# A minibinder on the strands of a lysozyme inhibitor

The starting design is a 74-residue minibinder that lies against the β-strands of its target, a lysozyme inhibitor from Rhodobacterales. Structures and outcomes alike are computed, not measured, with binding judged from the predicted interfaces.

Target sequence: MKYALTLLTLAGTPAVAQTLDLACTGTAPDWSLTLNGETVEFDYRRTSDLTLMLDTPAVGEAAPRALTLIGRGDSAILILEKTDACRFGTDAGGYDAMVLTQRGETPVLLTGCCLS

Starting binder: MKEAEVKIYLIKDKELKLLSKKRMKVGETYNINEEILKEYGVPPVEVPIGDVENYPVIYKLPNGYFVIPYRKIS

This is the structural model for those sequences.
Amino acid sequence: MKYALTLLTLAGTPAVAQTLDLACTGTAPDWSLTLNGETVEFDYRRTSDLTLMLDTPAVGEAAPRALTLIGRGDSAILILEKTDACRFGTDAGGYDAMVLTQRGETPVLLTGCCLS
Amino acid sequence: MKEAEVKIYLIKDKELKLLSKKRMKVGETYNINEEILKEYGVPPVEVPIGDVENYPVIYKLPNGYFVIPYRKIS
């Protein structure tokens, strides 16, 4: 399959573009999160500026992935897994999203969808 | 001396349950071969306690996840 090696170098697989830009939302409770490069804006009861510090796959798996988000006086872990259930106006699939908040002693689990 | 709080969470059916909480020193390694993880068929894993907040280890289960973050205390 000689053309398969050539396909690995085409625009569909840019070797230098490993960033994942995301727009995430959920309800009950309402929350939103955007990731642009390493810059994160997280809105749950208040808006927090966070930085993407780690992107860690599940042990022995390619997915889900845990994104560690750290800011001043706030942190969260965004867990992503691709799913067909998260589509918003495109044919491309989105991500099932879970956010584990680490605001004080009692973390909250938020659920929703992210689109890339 | 820097310390961290290591927690083991189970996420199942969109619900969060704290299974374990332990205070450790930065530089120690947490061996997660406790009875709890064996109950769920998760192999033992070592979590190094570094000078970074929230180094999560995730195990995928048939209908959930273990998430093992830690939070630096000092």
């Amino acid at each position: 399959m000689k053309y398969a090696l050539t396909l690995l170098t085409l625009a569909g697989t840019p070797a230098v573009a490993q960033t994942l830009d995301l727009a995430c939302t959920g309800t009950a409770p309402d929350w939103s999160l955007t990731l642009n490069g390493e810059t994160v804006e997280f809105d749950y009861r208040r808006t927090s500026d966070l930085t993407l510090m780690l992107d860690t796959p599940a042990v022995g798996e390619a997915a889900p992935r845990a994104l560690t988000l750290i800011g001043r006086g706030d942190s969260a872990i965004l867990i992503l897994e691709k799913t067909d259930a998260c589509r918003f106006g495109t044919d491309a699939g989105g991500y099932d999203a879970m956010v584990l908040t680490q605001r004080g002693e009692t973390p909250v689990l938020l659920t929703g969808c992210c689109l890339s | 001396m820097k310390e961290a709080e290591v927690k083991i969470y189970l996420i199942k059916d969109k619900e969060l349950k704290l299974l374990s909480k332990k205070r450790m020193k930065v530089g120690e390694t947490y061996n997660i071969n406790e009875e709890i993880l064996k109950e769920y068929g998760v192999p033992p894993v070592e979590v190094p306690i570094g000078d970074v907040e929230n180094y999560p280890v995730i195990y995928k289960l048939p209908n959930g996840y273990f998430v093992i973050p830690y939070r630096k205390i000092s």

Binder strand 5 runs from Asn54, beside target Thr68 and Ile70, to Lys60, which forms a salt bridge with target Glu81. Between them, binder Ile58 makes a backbone hydrogen bond with target Val59. Binder Tyr65, on strand 6, also reaches Glu81. On strands 1 and 2, binder Tyr9, Ile11 and Leu16 cover a hydrophobic patch of target Met98, Leu100, Pro107 and Leu109.

Every replacement is in the binder. Each mutant is made from, and compared with, the best design so far, called the reference.

## The central strand and its neighbours

Are Glu15Phe, Ile58Leu and Tyr59Val together favourable for binding? No, they are predicted to be strongly unfavourable. In the reference, Ile58 nestles among target Ala58, Ala66 and Ile79, Tyr59 rests on target Val59, and Glu15 grazes target Leu109. The mutant cannot be placed reliably. Leucine's different branching may fit poorly, but no single replacement can be blamed.

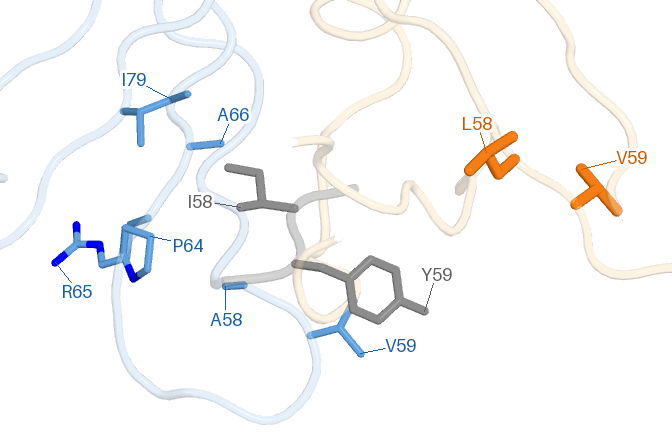
Ile58Leu and Tyr59Val are overlaid on the reference pose near target Ala58, Val59, Ala66 and Ile79, with old side chains gray, new ones orange and target residues blue. Only one of the repeated predictions is pictured each time, with dashes for its possible hydrogen bonds; the description keeps to bonds found in a majority of the models.

Would Ile11Tyr, Pro56Leu and Arg71Tyr give a better binder? No, a much worse one is predicted, with no dependable pose. Ile11 normally meets target Met98 and Leu109, Pro56 sits against target Ala66 and Ile77, and Arg71 on strand 6 brushes target Gln102. Larger side chains at 11 and 56 might crowd these contacts.

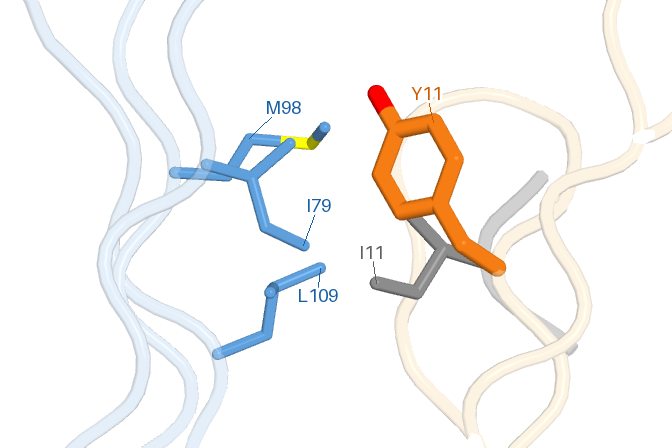
Ile11Tyr is overlaid on the reference pose near target Ile79, Met98 and Leu109.

Is Lys7Trp expected to enhance or reduce affinity? Neither: it is predicted to bind about equally and is not kept. Lys7, on strand 1, has no lasting target contact, whereas tryptophan leans against target Gln102. Covering this polar residue apparently adds little.

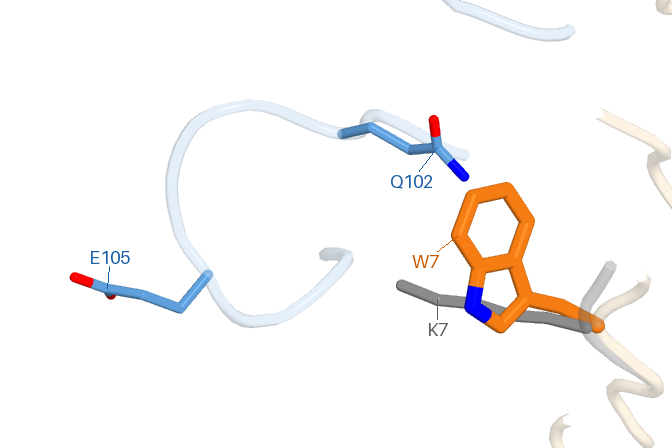
Lys7Trp is shown with target Gln102 and Glu105.

True or false: would Lys60Asn outperform the reference? False, it is predicted to fall far short. Lys60 lies along target Pro64 and pairs its positive charge with target Glu81. Asparagine is shorter and neutral, which may explain why the mutant finds no convincing pose.

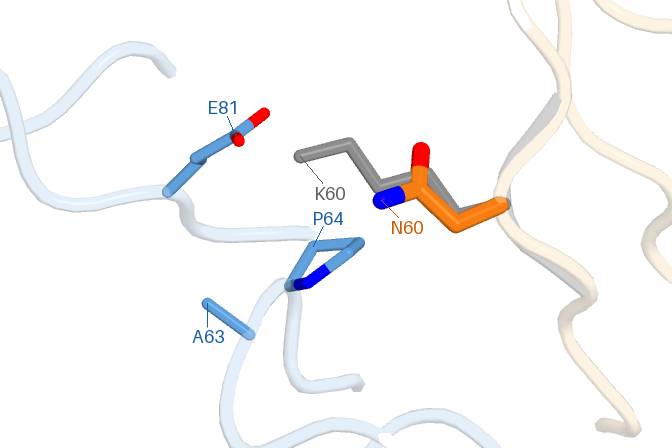
Lys60Asn is shown with target Ala63, Pro64 and Glu81.

## Strand 2 and the hydrophobic patch

Is binding lost with Leu16Phe, Pro56Leu and Tyr65Val? Yes, predicted binding declines sharply, and the placement becomes uncertain. In the reference, Leu16 covers target Leu100, Pro107 and Leu109, while Tyr65 touches target Pro64 and Met98 and hydrogen-bonds to Glu81. Valine's side chain cannot make that bond. Pro56Leu again appears in a poor mutant, but its own effect is not isolated.

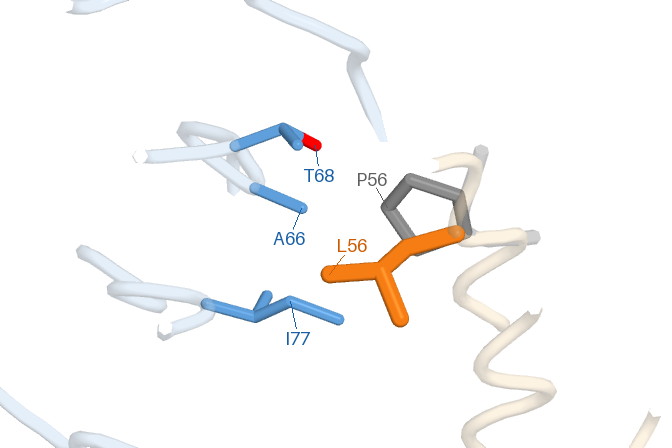
Pro56Leu is overlaid on the reference pose near target Ala66, Thr68 and Ile77.

If the budget covers only improvements, does the mutant with Leu16Trp, Tyr55Trp and Arg71Tyr qualify? It does not; computed binding drops steeply. Bulky tryptophans replace both Leu16 on the patch and Tyr55, which rests on target Leu54, while Arg71 has little contact to lose. Crowding is plausible, though there is no trustworthy pose to show it.

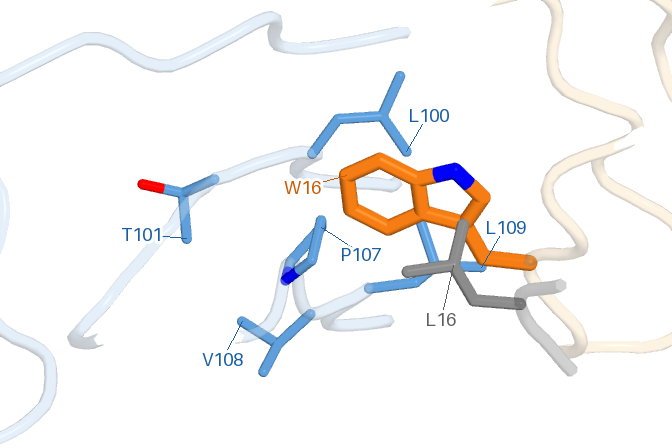
Leu16Trp is shown with target Leu100, Pro107 and Leu109.

Is Leu16Tyr alone a favourable change? No, it is predicted to be unfavourable. Leucine's fit against target Leu100, Pro107 and Leu109 gives way to an uncertain placement. The patch seems to prefer a compact aliphatic side chain here, consistent with the mutants containing phenylalanine and tryptophan.

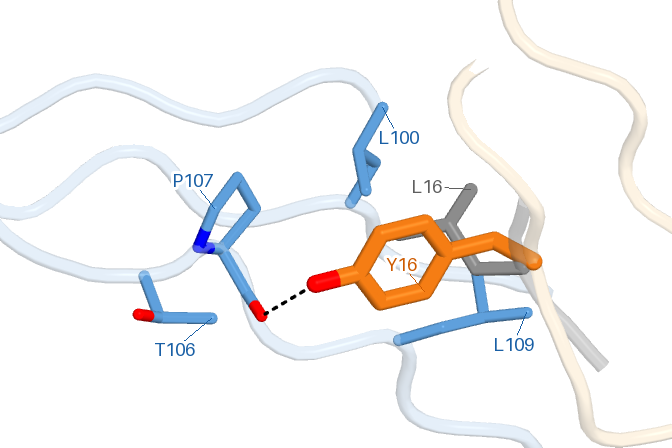
Leu16Tyr is shown with target Leu100, Pro107 and Leu109.

Would ordering Glu15Leu provide a better binder? No, the prediction is for a far worse one, without a reliable pose. Glu15 only skims target Leu109, so its contacts do not explain the result.

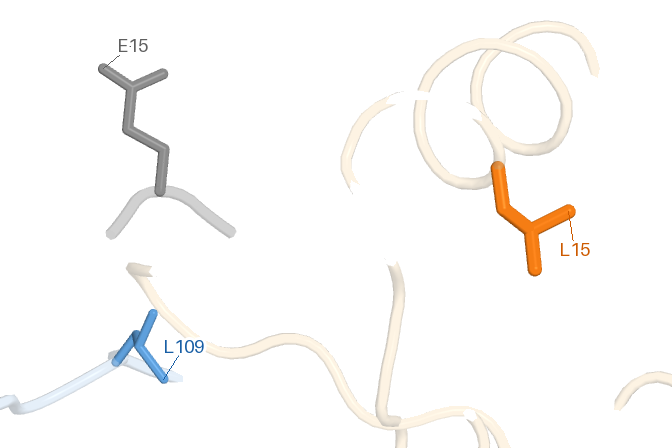
Glu15Leu is overlaid on the reference pose beside target Leu109.

## Along strands 5 and 6

Are Glu53Phe, Ile58Trp and Tyr59Pro expected to enhance or reduce affinity? They are expected to reduce it greatly, and no clear pose emerges. Glu53, in a loop, only grazes target Thr68 and Ile70. Tryptophan may overfill the space around Ile58, and proline may distort the strand where it pairs with target Val59, but these effects cannot be separated.

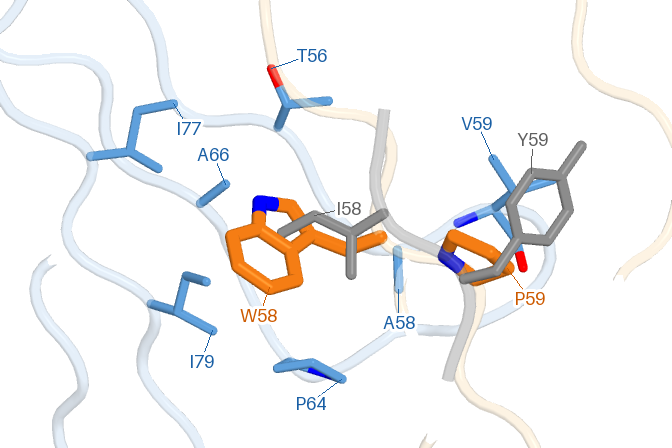
Ile58Trp and Tyr59Pro are overlaid on the reference pose near target Ala58, Val59, Ala66 and Ile79.

Is it true that Lys60Tyr would beat the reference? No, it is predicted to underperform badly, and its placement is unresolved. A ring could in principle cover target Pro64, but it lacks the charge that lysine offers target Glu81.

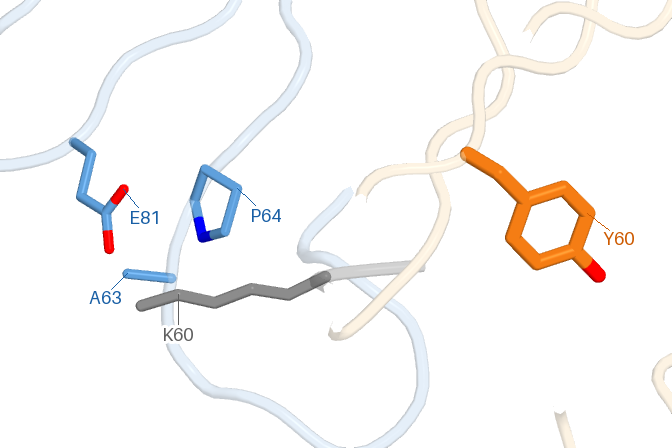
Lys60Tyr is overlaid on the reference pose near target Pro64 and Glu81.

Is binding lost with Leu16Phe, Glu53Arg and Ile58Phe? Yes, modelled binding declines severely, leaving no credible pose. Rings replace aliphatic side chains both on the patch and beside target Ala66 and Ile79, and a marginal loop contact reverses its charge. Excess bulk is a possible cause, though any of the three could contribute.

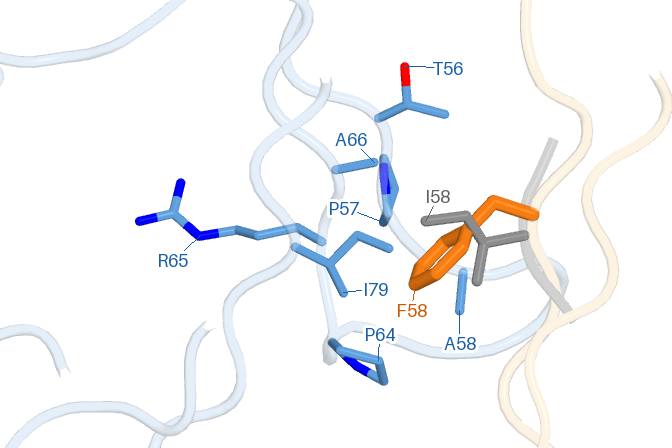
Ile58Phe is shown with target Ala58, Ala66 and Ile79.

Does Tyr65Ser qualify for a budget reserved for better binders? It does not; predicted binding falls a long way, and the pose is uncertain. Serine keeps a hydroxyl but is probably too short to reach target Glu81 or to cover target Pro64 and Met98 as tyrosine does.

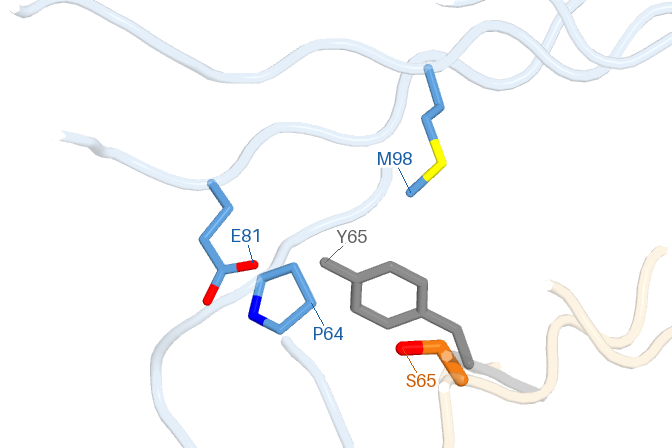
Tyr65Ser is shown with target Pro64, Glu81 and Met98.

Is Asn54Gln favourable for binding? It is predicted to be neutral, so the starting design remains the reference. Asn54 touches target Ile70, makes a backbone hydrogen bond with target Thr68, and hydrogen-bonds to target Ser75 and Gln102. Glutamine merely brushes target Leu54. Losing those bonds at no evident cost suggests that they contribute little overall.

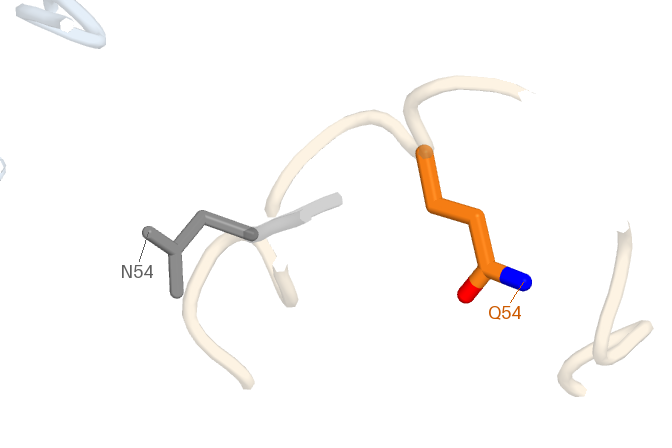
Asn54Gln is shown with the reference binder overlaid on the mutant's pose.

Would Lys60Ile make a better binder? No, a much worse one is predicted, with no settled placement. Isoleucine offers hydrocarbon for target Pro64 but no charge for Glu81. Polar, aromatic and aliphatic replacements all fare poorly here, pointing to the salt bridge as the shared loss.

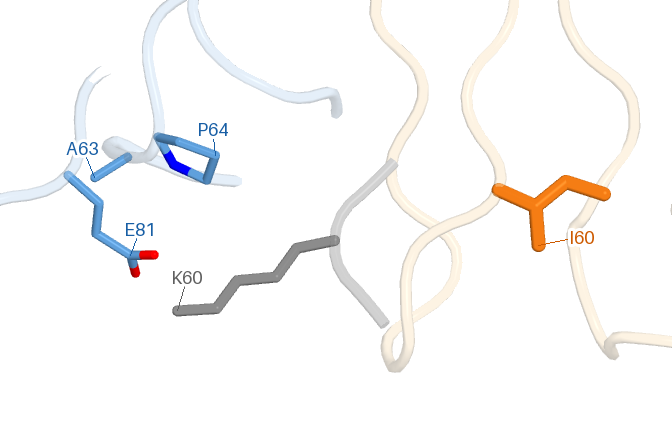
Lys60Ile is overlaid on the reference pose near target Pro64 and Glu81.

Is Asn54Leu expected to enhance or reduce affinity? It is expected to enhance it greatly, and this mutant becomes the reference. Leucine trades asparagine's hydrogen bonds for packing against target Thr68, Ile70 and Ile77. Burying this largely nonpolar surface probably pays more than polar bonds that compete with water. Elsewhere, binder Lys7 gains a hydrogen bond to target Gln102 and binder Lys14 meets target Phe88, while binder Pro69 leaves target Ile77.

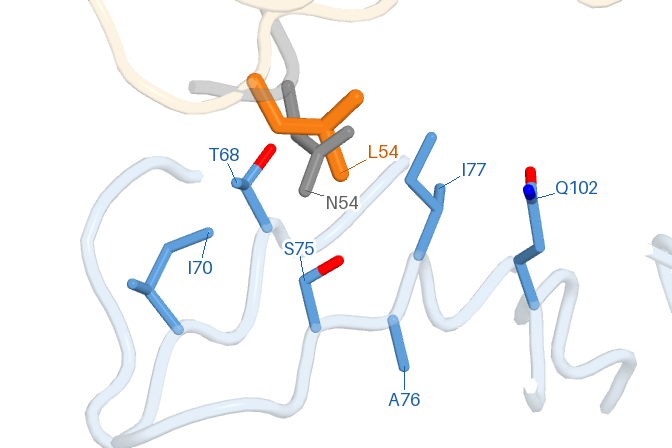
Asn54Leu is shown with target Thr68, Ile70, Ser75, Ile77 and Gln102.

True or false: would Glu15Asp, Tyr59His and Lys60Gln outperform this reference? False, they are predicted to do far worse, and the complex cannot be modelled with confidence. Losing the salt bridge to target Glu81 fits the earlier results, although the replacements beside target Leu109 and Val59 may also matter.

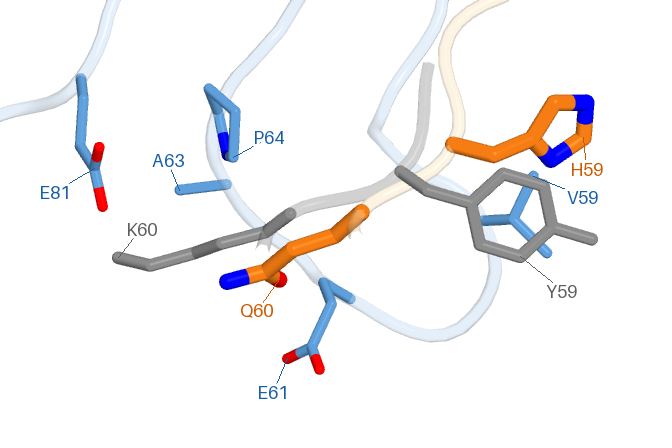
Lys60Gln and Tyr59His are overlaid on the reference pose near target Val59, Pro64 and Glu81.

## Strand 1 and the periphery

Is binding lost with Lys7Asn? No, predicted binding improves, and the replacement joins Asn54Leu in the reference. Asparagine gives up the hydrogen bond to target Gln102 and makes no persistent contact, while binder Lys14 parts from target Phe88. These contact losses do not explain the gain.

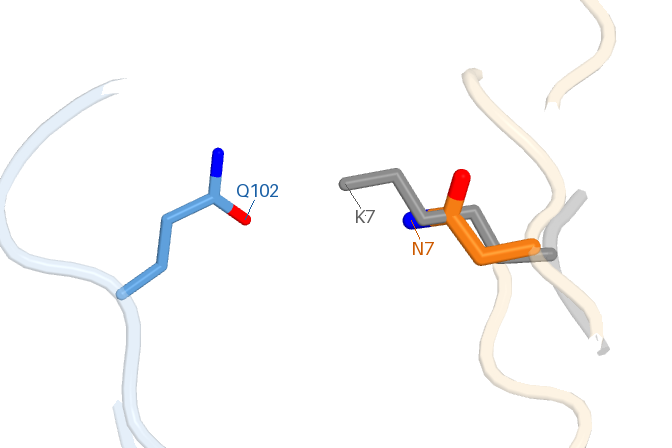
Lys7Asn is shown with target Gln102.

If only improvements are worth ordering, do Tyr9Gln, Val67Leu and Arg71Tyr qualify? They do not; computed binding goes down sharply. Tyr9 lies against target Leu100 and Pro107, which glutamine scarcely reaches. On strand 6, position 67 keeps a faint contact with target Leu100 but loses one with Ile79, and position 71 loses its light touch on target Ser75 and Gln102. Binder Tyr55 also leaves target Leu54, though binder Lys14 regains target Phe88. Uncovering the patch is a plausible cause, but it is not tested alone.

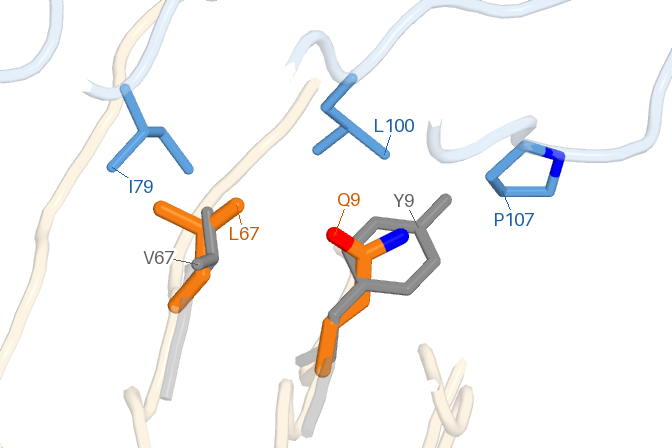
Tyr9Gln and Val67Leu are shown with target Ile79, Leu100 and Pro107.

Are Val45Phe, Asn63Asp and Lys72Ile favourable together? Yes, they are predicted to be favourable, and all three are kept. They sit on strand 4, in a loop and on strand 6, respectively, and none holds a target contact before or after. The contacts leave this gain unexplained, and no one replacement can take the credit.

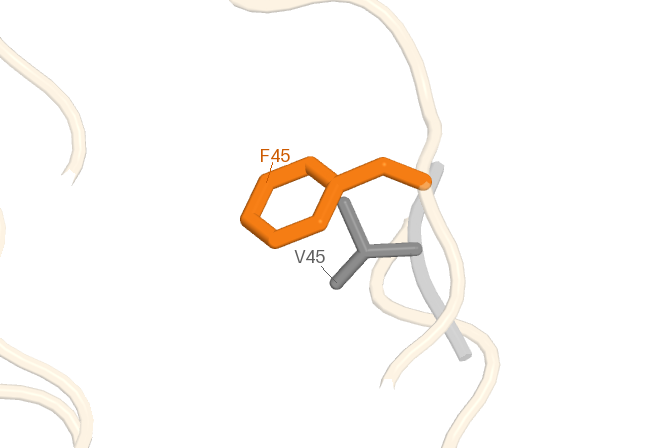
Val45Phe is shown in close-up.

## The interface as a whole

The best design overall is this last mutant: MKEAEVNIYLIKDKELKLLSKKRMKVGETYNINEEILKEYGVPPFEVPIGDVELYPVIYKLPDGYFVIPYRIIS

It carries Lys7Asn, Val45Phe, Asn54Leu, Asn63Asp and Lys72Ile. Its interface is modelled with confidence, and its predicted binding is far better than that of the starting design.

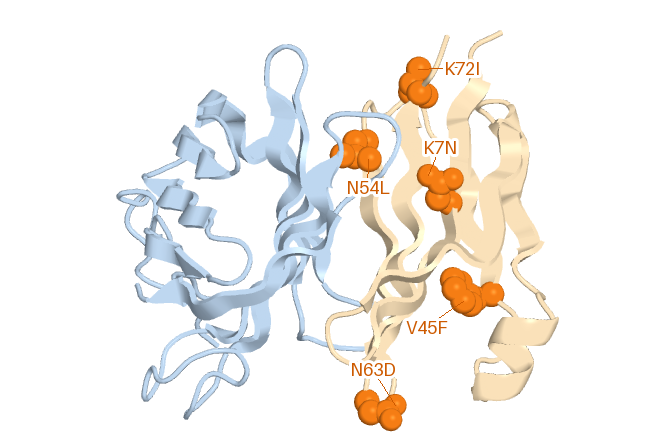
The final complex is shown with the target pale blue, the binder pale orange and the side chains that differ from the start as orange spheres.

The predictions favour a binder whose strand 5 pairs with the backbone of target Val59 and presents moderately sized nonpolar side chains. Leucine at binder position 54, against target Thr68, Ile70 and Ile77, gives the clearest single gain. Binder Tyr55, Pro56, Ile58 and Tyr59 continue the packing, while Tyr9, Ile11 and Leu16 cover the patch around target Leu100 and Leu109. Of these seven, only Leu16 is tested alone. Beside target Pro64 and Glu81, the predictions favour a positive lysine at binder position 60 and tyrosine's ring and hydroxyl at 65.

They also favour asparagine at 7, the combined replacements at 45, 63 and 72, and glutamate over leucine at 15, for reasons the contacts do not reveal. They argue against removing the charge at 60, shrinking the side chain at 65, and placing aromatic rings at 16 or, less certainly, at 58.